Biochemist: The target is a ubiquitin-like domain-containing protein from Bilateria: QINLKLILVSGKTKEFLFYPSDCVGVITQHVYENWPSGWSDEVLPPRNILRLIYQGRFLHGNVTLGALHLHPGSTTVMHLVMREQLPEPNYQGLV

The starting antibody Fv is: VH: QVQLVQSGAEVKKPGSSVKVSCKASGYTFTKYNIHWVRQAPGQGLEWIGYISPRNGKTEYNQKFKDKATITADESTNTAYMELSSLRSEDTAVYYCAREYMGYDYWGQGTLVTVSS VL: DIQMTQSPSTLSASVGDRVTITCSASSSVYNLHWYQQKPGKAPKLLIYTIFLLASGVPARFSGSGSGTEFTLTISSLQPDDFATYYCHQVYDGLSTFGQGTKVEVK

Predicted starting complex, target first:
């Protein structure tokens, strides 16, 4: 499994374990449905608009952790933000 | 629309206390944290602390732990910050701000002047 | 405590100039935001999470950086952009502002 450390806009963090076959859409849905107790004072929107940022770029929902060449045994840092729409794939900031 | 309206300017003597209010409107008060930030004349911004109105959780800058007390009243959608044992160096504009994706809405500021 | 140092403290520029402001941290920060403030007004959020523009912020503003070094860039300075700019680091709900960079008319 791959260890993701997710960082909120507030600077709070939480680590999650996922498989290389998990896509970003599954990851954000899992986080939305399993909101950490340590984030009880954070905003959770009424519907899932969670987005992941890796290396300065938004990740499209179909991208898997394996496609990013992430390895088990190391921790990967990503930002977790709330945003209604991602940029189109041909814009900067989307992978 | 989202609005944070703060109480008016205060002139205080050293050693006294002051309570600044921040009334929120245009959104669900309990969903968002309220932060307090001060700015001394000609100086930069300095973070004081925050409250989560849902559960009353607070966090403070260590510098202000014995100076500031932050509270909230859900029934009036109002956050408060009380400053105790005022000194002249506490003279500043005090802001409240809502946190969502950054501090996206700010109050107009409250000038607290501490002078003999 | 993480210390944030902005440079330069004051910057003189003309309309149309490319302006770059830096923010250096004493140790790695988790997240960083930028605010604009004009005299007598509350600060205004420009950029959150290093590079994301806040609602209504013009595309001439951009942010970048990681670790301990962060940059706010104004690609072509406009008259509305003469103001003071603050970086704002956050760590586990706690935060620190930089000391500010005043951008003034040359």
């Amino acid at each position: 499994q791959i260890n993701l450390k997710l960082i909120l806009v507030s600077g709070k963090t939480k680590e999650f374990l996922f498989y290389p076959s998990d896509c970003v859409g599954v990851i954000t849905q899992h986080v939305y449905e399993n909101w950490p107790s340590g984030w009880s004072d954070e905003v959770l929107p009424p519907r899932n608009i969670l987005r992941l940022i890796y290396q300065g770029r938004f990740l499209h929902g179909n991208v898997t952790l394996g496609a990013l060449h992430l390895h088990p045994g190391s921790t990967t840092v990503m930002h977790l933000v709330m945003r209604e729409q991602l940029p189109e794939p041909n814009y900067q900031g989307l992978v | 629309q989202v609005q944070l309206v703060q109480s008016g300017a205060e002139v205080k003597k050293p050693g006294s206390s002051v309570k600044v209010s921040c009334k929120a409107s245009g959104y669900t008060f309990t969903k968002y944290n309220i932060h307090w930030v001060r700015q001394a004349p000609g100086q930069g911004l300095e973070w004081i602390g925050y409250i989560s109105p849902r559960n009353g959780k607070t966090e403070y800058n260590q510098k202000f732990k014995d100076k500031a007390t932050i509270t909230a009243d859900e029934s009036t959608n109002t956050a408060y910050m009380e400053l105790s044992s005022l000194r002249s160096e506490d003279t500043a504009v005090y802001y409240c701000a809502r946190e969502y994706m950054g501090y996206d809405y700010w109050g107009q500021g409250t000038l607290v002047t501490v002078s003999s | 405590d993480i210390q944030m140092t902005q440079s330069p403290s004051t910057l003189s520029a003309s309309v149309g100039d490319r302006v770059t402001i830096t923010c250096s941290a004493s140790s790695s920060v988790y997240n960083l935001h930028w605010y604009q403030q004009k005299p007598g007004k509350a600060p205004k959020l420009l950029i959150y999470t290093i590079f994301l523009l806040a609602s209504g912020v013009p595309a001439r503003f951009s942010g970048s950086g990681s670790g301990t070094e962060f940059t706010l860039t104004i690609s072509s300075l406009q008259p509305d952009d003469f103001a003071t700019y603050y970086c704002h680091q956050v760590y586990d709900g706690l935060s620190t502002f930089g000391q500010g960079t005043k951008v003034e008319v040359k």

Numbering runs sequentially along each chain, with H: and L: marking antibody residues and target residues unprefixed. Every structure and outcome here is computed, not measured.

The first mutant has tyrosine in place of H:Lys57, arginine in place of L:Tyr30, asparagine in place of L:Tyr91 and glycine in place of L:Asp92. H:Lys57 pairs with Asp41, L:Tyr30 lies against Ile7, Gly11 and Thr13, L:Tyr91 grazes Ser10, and L:Asp92 bonds to Gly11 backbone to backbone. What is the predicted net effect on binding?

Structural biologist: A large net loss, with no reliable pose. Removing the L:Tyr30 ring from the target's strand may contribute. The starting design remains our reference.

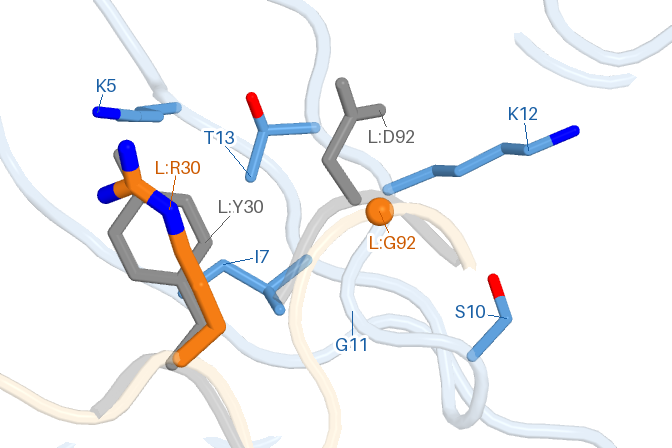
Arginine at L:30 and glycine at L:92 near Ile7 and Gly11, with old side chains gray, new ones orange and target residues blue. These views use one predicted model apiece and draw its polar contacts as dashes; the text goes by what most predictions agree on, which may be fewer bonds.

Biochemist: Take leucine in place of L:Phe51, which rests on Ile53 and Gly56, and phenylalanine in place of L:Asp92, the partner of Gly11. Is that a predicted upgrade?

Structural biologist: No, a downgrade. L:Leu51 trades Ile53 for Gln55, and L:Phe92 lies against Gly11 and Lys12. The pose shifts and heavy-chain tyrosines lose Val43, which probably outweighs the new packing.

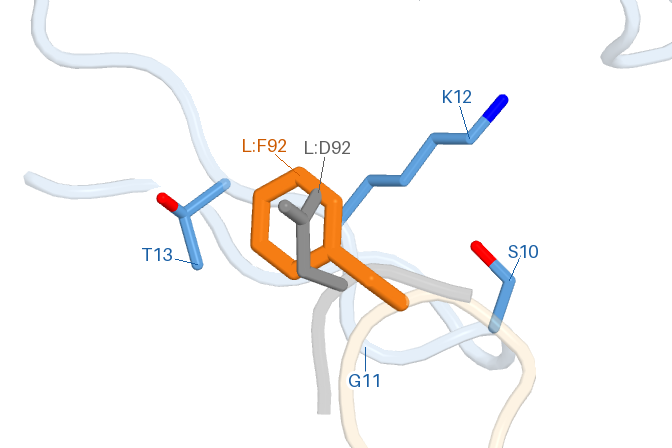
Phenylalanine at L:92 beside Ser10, Gly11 and Lys12.

Biochemist: Next come alanine in place of H:Asn33, lysine in place of H:Glu99, phenylalanine in place of H:Tyr100 and methionine in place of L:Tyr91. H:Asn33 bonds to Asp41's backbone, H:Tyr100 touches Val43 and Met82, and the others skim Ser10. Is predicted binding up, down or flat?

Structural biologist: Far down. No dependable pose emerges, so contacts cannot identify the cause.

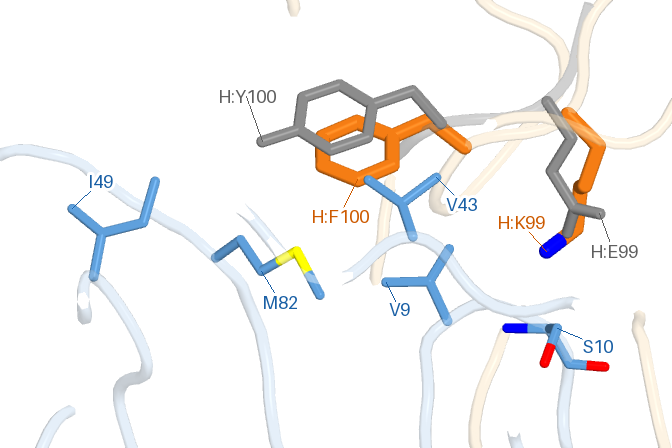
Phenylalanine at H:100 and lysine at H:99, overlaid on the reference pose near Val43 and Met82.

Biochemist: Consider glutamine in place of H:Met101, which contacts Val9, Val81 and Met82, and arginine in place of the marginal L:Tyr91. Do they favour predicted binding or disfavour it?

Structural biologist: They favour it, and this becomes the reference. H:Gln101 gives up Val81 but adds a hydrogen bond to Met82's backbone. That amide is the likelier contributor, since L:Arg91 only brushes Gly11, though neither edit appears alone.

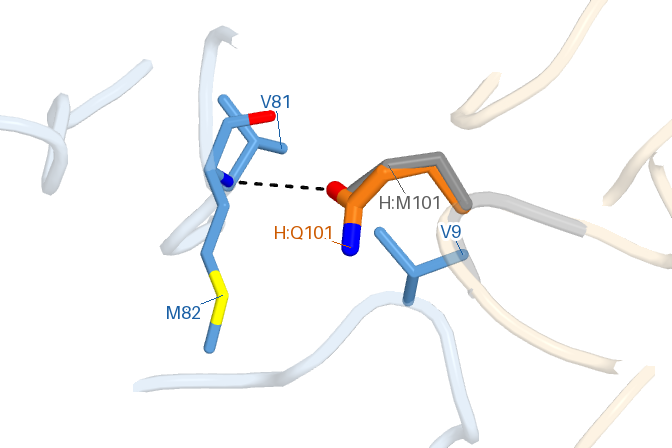
Glutamine at H:101 with Val9, Val81 and Met82.

Biochemist: Say we put glutamine in place of H:Lys31, isoleucine in place of L:Tyr30, arginine in place of L:Asn31 and glutamate in place of L:Leu52. The originals touch Val43, Ile7, Leu8 and Phe58, respectively. Expected gain, loss or no real change?

Structural biologist: A heavy loss, without a credible pose. Charges beside the nonpolar Val9 and Phe58 could be costly, as could losing L:Tyr30.

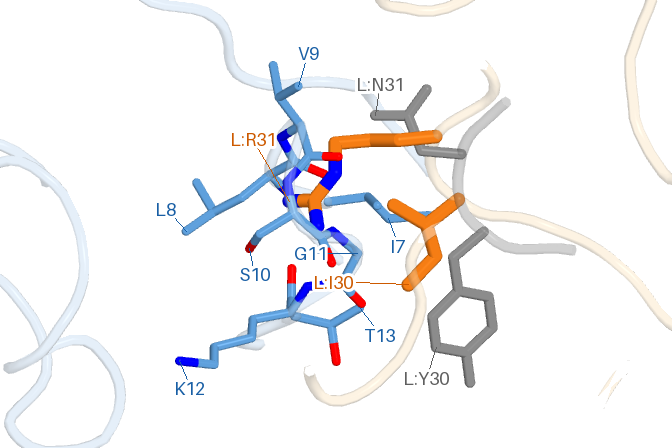
Isoleucine at L:30 and arginine at L:31, overlaid on the reference pose near Ile7, Leu8 and Val9.

Biochemist: Now lysine in place of H:Asn33, which bonds to Asp41's backbone, and histidine in place of H:Lys57, which pairs with Asp41 but sits near Lys12. What is the modelled net effect?

Structural biologist: A net gain, and both edits carry forward. H:Lys33 forms a salt bridge with Glu42, while H:His57 hydrogen-bonds to Asp41. Positive charge seems better placed facing the acidic loop than beside Lys12.

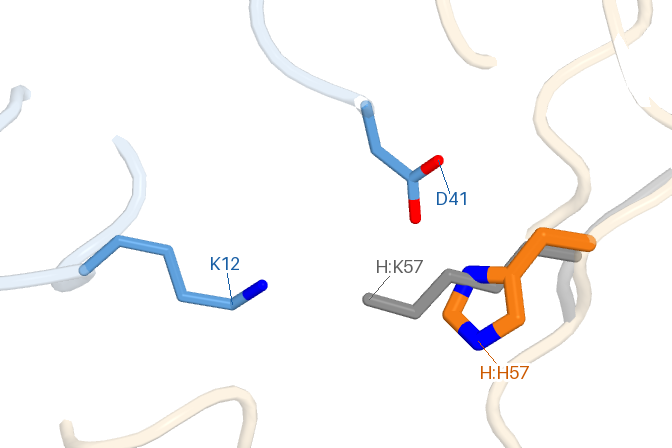
Histidine at H:57 with Lys12 and Asp41.

Biochemist: Try aspartate in place of H:Tyr32, alanine in place of H:Ser52, lysine in place of H:Arg54 and arginine in place of L:Gly93. The originals meet Val43, Asp41, Ser40 and, faintly, Lys12. A predicted upgrade?

Structural biologist: No, a severe downgrade, with the pose uncertain. Plausibly, aspartate covers Val43 poorly and is repelled by the acidic loop.

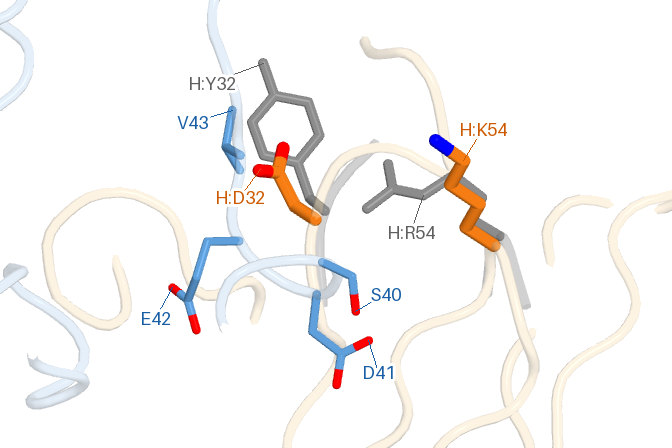
Lysine at H:54 and aspartate at H:32, overlaid on the reference pose near Ser40 through Val43.

Biochemist: Here is alanine in place of H:Glu99, valine in place of L:Asn31, valine in place of L:Leu52 and asparagine in place of L:Gly93. H:Glu99 touches Ser10, L:Asn31 meets Leu8 and Val9, L:Leu52 covers Ile53, Phe58 and Val81, and L:Gly93 grazes Lys12. Up, down or flat in the prediction?

Structural biologist: Up, giving a new reference. L:Val31 sits on Val9, L:Val52 touches Phe58 and Arg83, and L:Asn93 bonds to Glu42 and Ser10's backbone. H:Ala99 hardly reaches the target, but H:Lys33 now bridges Asp41 too, perhaps freed by the glutamate's removal. The credit cannot be divided.

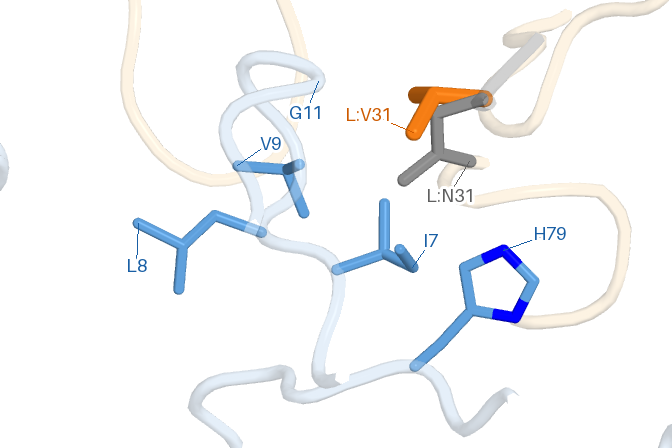
Valine at L:31 near Leu8 and Val9.

Biochemist: What about asparagine in place of H:Tyr100, which spans Val43 and Met82, and isoleucine in place of L:Leu53, whose backbone bonds to Arg83? Is binding predicted to be favoured?

Structural biologist: Disfavoured. H:Asn100 only skims Val9, and L:Ile53 holds no lasting contact. A small amide probably cannot replace a ring across that hydrophobic patch.

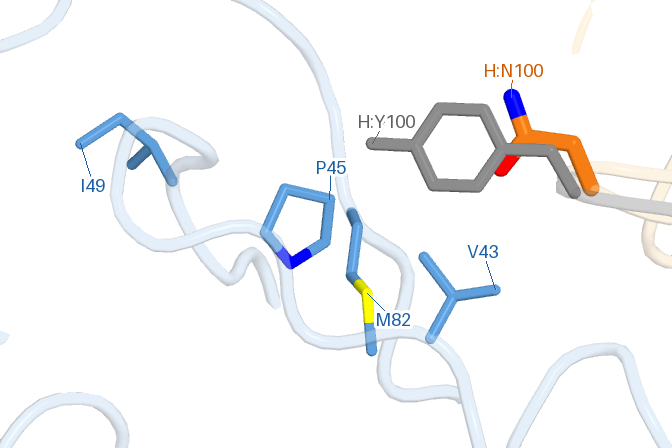
Asparagine at H:100 with Val43 and Met82.

Biochemist: Say we put asparagine in place of both H:Lys33 and H:Ser52, tyrosine in place of H:Gln101 and leucine in place of L:Val52. The first two hold Asp41, the others Met82 and Phe58. Expected gain, loss or no change?

Structural biologist: A large loss, with a shifted pose. H:Tyr101 keeps the Met82 backbone bond and L:Leu52 regains Ile53, but both asparagines largely release the acidic loop, the likelier problem.

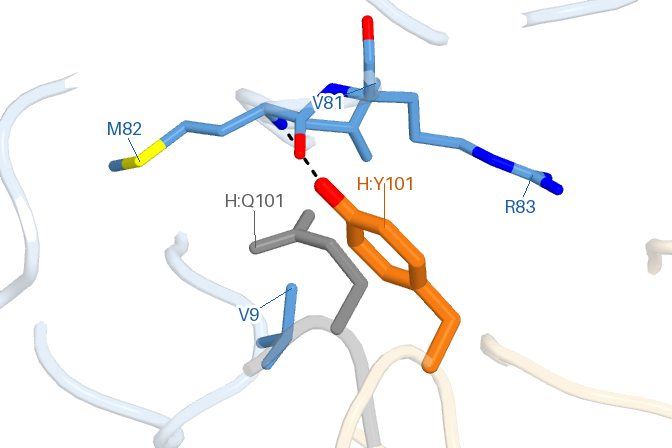
Tyrosine at H:101 with Val9, Val81 and Met82.

Biochemist: Take asparagine in place of H:Lys33, which bridges Asp41 and Glu42, with methionine in place of L:Arg91, which grazes Ser10 and Gly11. The computed net effect?

Structural biologist: A net loss. L:Met91 is just as peripheral, while H:Asn33 makes no stable contact, pointing to the missing salt bridges.

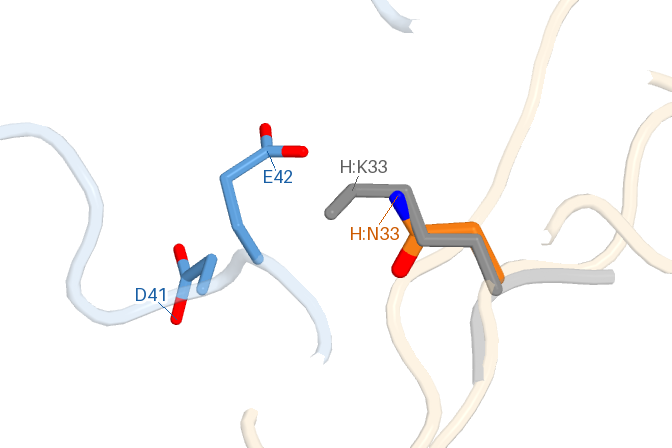
Asparagine at H:33 with Asp41 and Glu42.

Biochemist: Now asparagine in place of H:Lys33, leucine in place of H:Tyr100, glutamine in place of L:Ile50 and histidine in place of L:Val90. The originals meet Asp41, Val43, His79 (barely) and Ser10. A predicted upgrade?

Structural biologist: No, a steep downgrade, and no trustworthy pose. Losing both the lysine's charge and the tyrosine's ring may be too much.

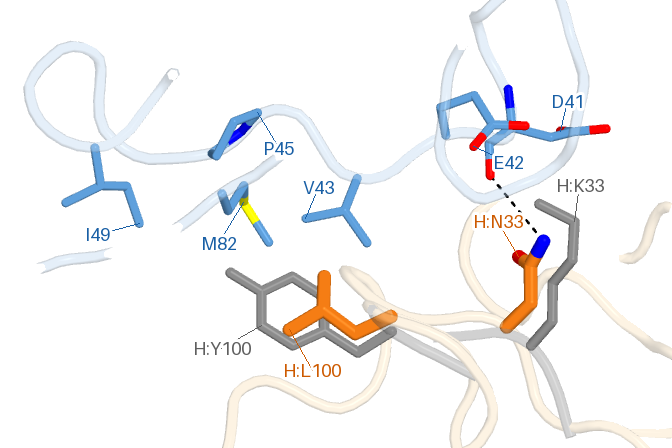
Leucine at H:100 and asparagine at H:33 near Asp41, Glu42, Val43 and Met82.

Biochemist: Next, glutamine in place of the framework's L:Tyr48, which touches Val81, and proline in place of L:Val90, which touches Ser10. Is modelled binding up, down or flat?

Structural biologist: Sharply down. L:Gln48 scarcely reaches Val81. L:Pro90 still touches Ser10, but L:Asp92 loses its backbone bond there, so proline may distort the loop.

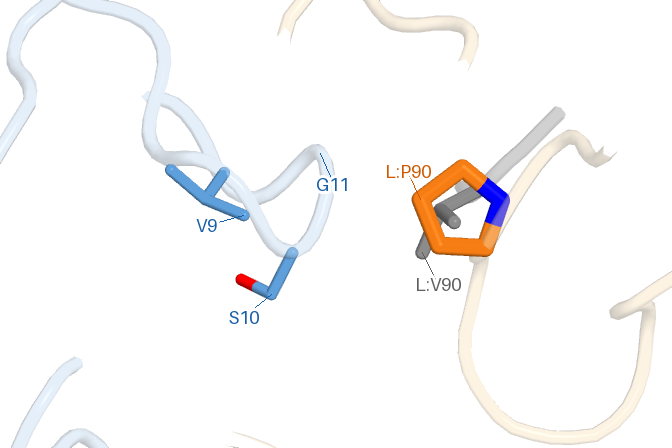
Proline at L:90 beside Val9, Ser10 and Gly11.

Biochemist: Consider glutamine in place of H:Arg54, proline in place of L:Val31, tyrosine in place of L:Phe51 and histidine in place of L:Asp92. The originals contact Asp41, Val9, Ile53 and Ser10. Do the predictions favour this mutant?

Structural biologist: They strongly disfavour it and offer no convincing pose. Proline might strain its loop, but that is conjecture.

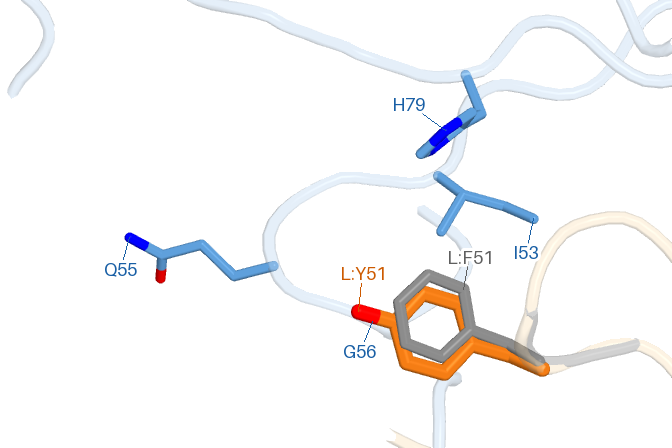
Tyrosine at L:51, overlaid on the reference pose near Ile53 and Gly56.

Biochemist: Say we put asparagine in place of H:Arg54, which binds Ser40's backbone and pairs with Asp41, and histidine in place of H:Asn55, which brushes Asp41. Expected gain, loss or no change?

Structural biologist: No real change, so the reference stands. Both new residues merely graze Asp41. The arginine's bonds look dispensable, perhaps because H:Lys33 already holds that loop.

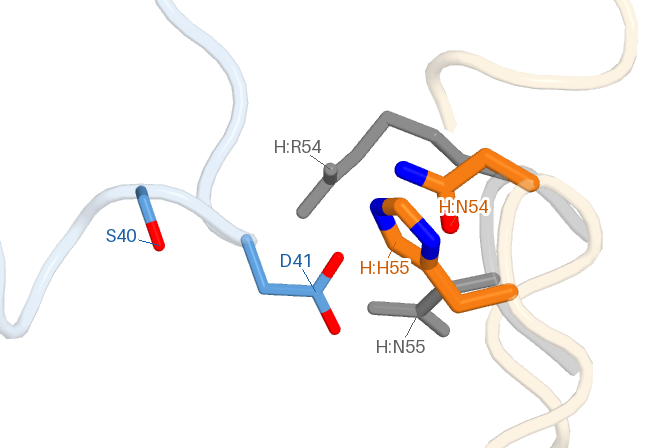
Asparagine at H:54 and histidine at H:55 near Ser40 and Asp41.

Biochemist: Take arginine in place of H:Lys31, serine in place of H:Asn55, alanine in place of L:Val52 and phenylalanine in place of L:Asp92. The first two skim Val43 and Asp41, while the others engage Phe58 and Ser10. The predicted net effect?

Structural biologist: A large net loss, with the pose unresolved. Alanine may be too small for Phe58, and L:Phe92 also featured in an earlier setback.

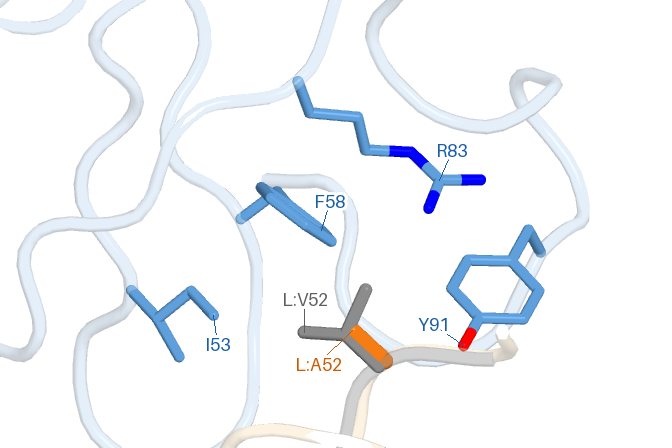
Alanine at L:52, overlaid on the reference pose near Phe58 and Arg83.

Biochemist: Try glutamate in place of H:Ala99, tyrosine in place of H:Gln101, leucine in place of L:Val52 and glycine in place of L:Asn93. The originals meet Val43 (barely), Met82, Phe58 and Glu42. A predicted upgrade?

Structural biologist: No, a major downgrade. H:Tyr101 and L:Leu52 still pack against the target, but L:Gly93 cannot reach Glu42, and H:Lys33 loses Asp41. That fits the idea that H:Glu99 competes for the lysine, without proving it.

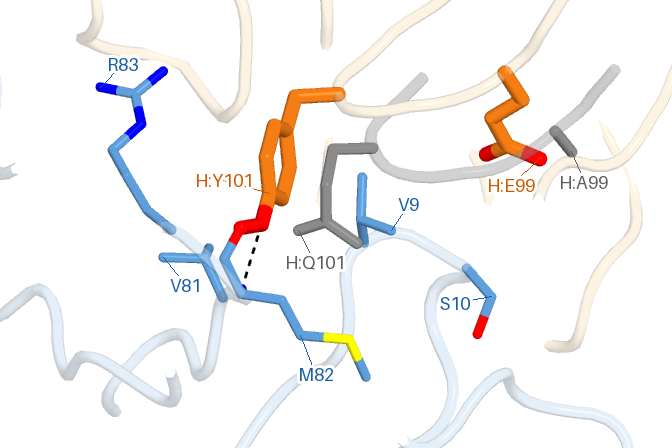
Tyrosine at H:101 and glutamate at H:99 near Val9, Ser10 and Met82.

Biochemist: Which design is best overall?

Structural biologist: The eighth mutant, which inherits the fourth and sixth mutants' edits. It has a confident modelled interface and is predicted to bind far better than the start. Its sequence is: VH: QVQLVQSGAEVKKPGSSVKVSCKASGYTFTKYKIHWVRQAPGQGLEWIGYISPRNGHTEYNQKFKDKATITADESTNTAYMELSSLRSEDTAVYYCARAYQGYDYWGQGTLVTVSS VL: DIQMTQSPSTLSASVGDRVTITCSASSSVYVLHWYQQKPGKAPKLLIYTIFVLASGVPARFSGSGSGTEFTLTISSLQPDDFATYYCHQVRDNLSTFGQGTKVEVK

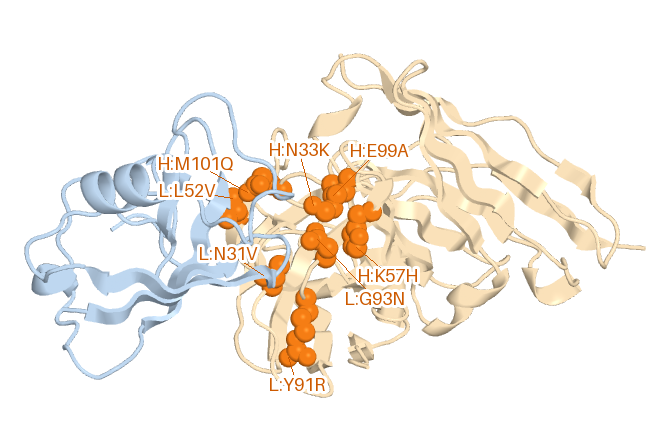
The final complex, with the target pale blue, the binder pale orange and side chains that differ from the start as orange spheres.

Biochemist: So what does this target want from a binder?

Structural biologist: The predictions favour lysine at H:33 facing Asp41 and Glu42, supported by hydrogen bonds from H:Ser52 and L:Asn93, with a small neutral residue at H:99. They favour rings at H:32 and H:100 over Val43 and Met82, at L:30 over Ile7, at L:48 over Val81 and at L:51 over Ile53. Glutamine at H:101 suits Met82's backbone, and valines at L:31 and L:52 suit Val9 and Phe58. H:54 and H:55 appear tolerant.

They argue against removing those rings, adding acids near the acidic loop, putting charges on hydrophobic patches, or using proline at L:31 or L:90. Since the edits always come in groups, each single-position preference remains an inference.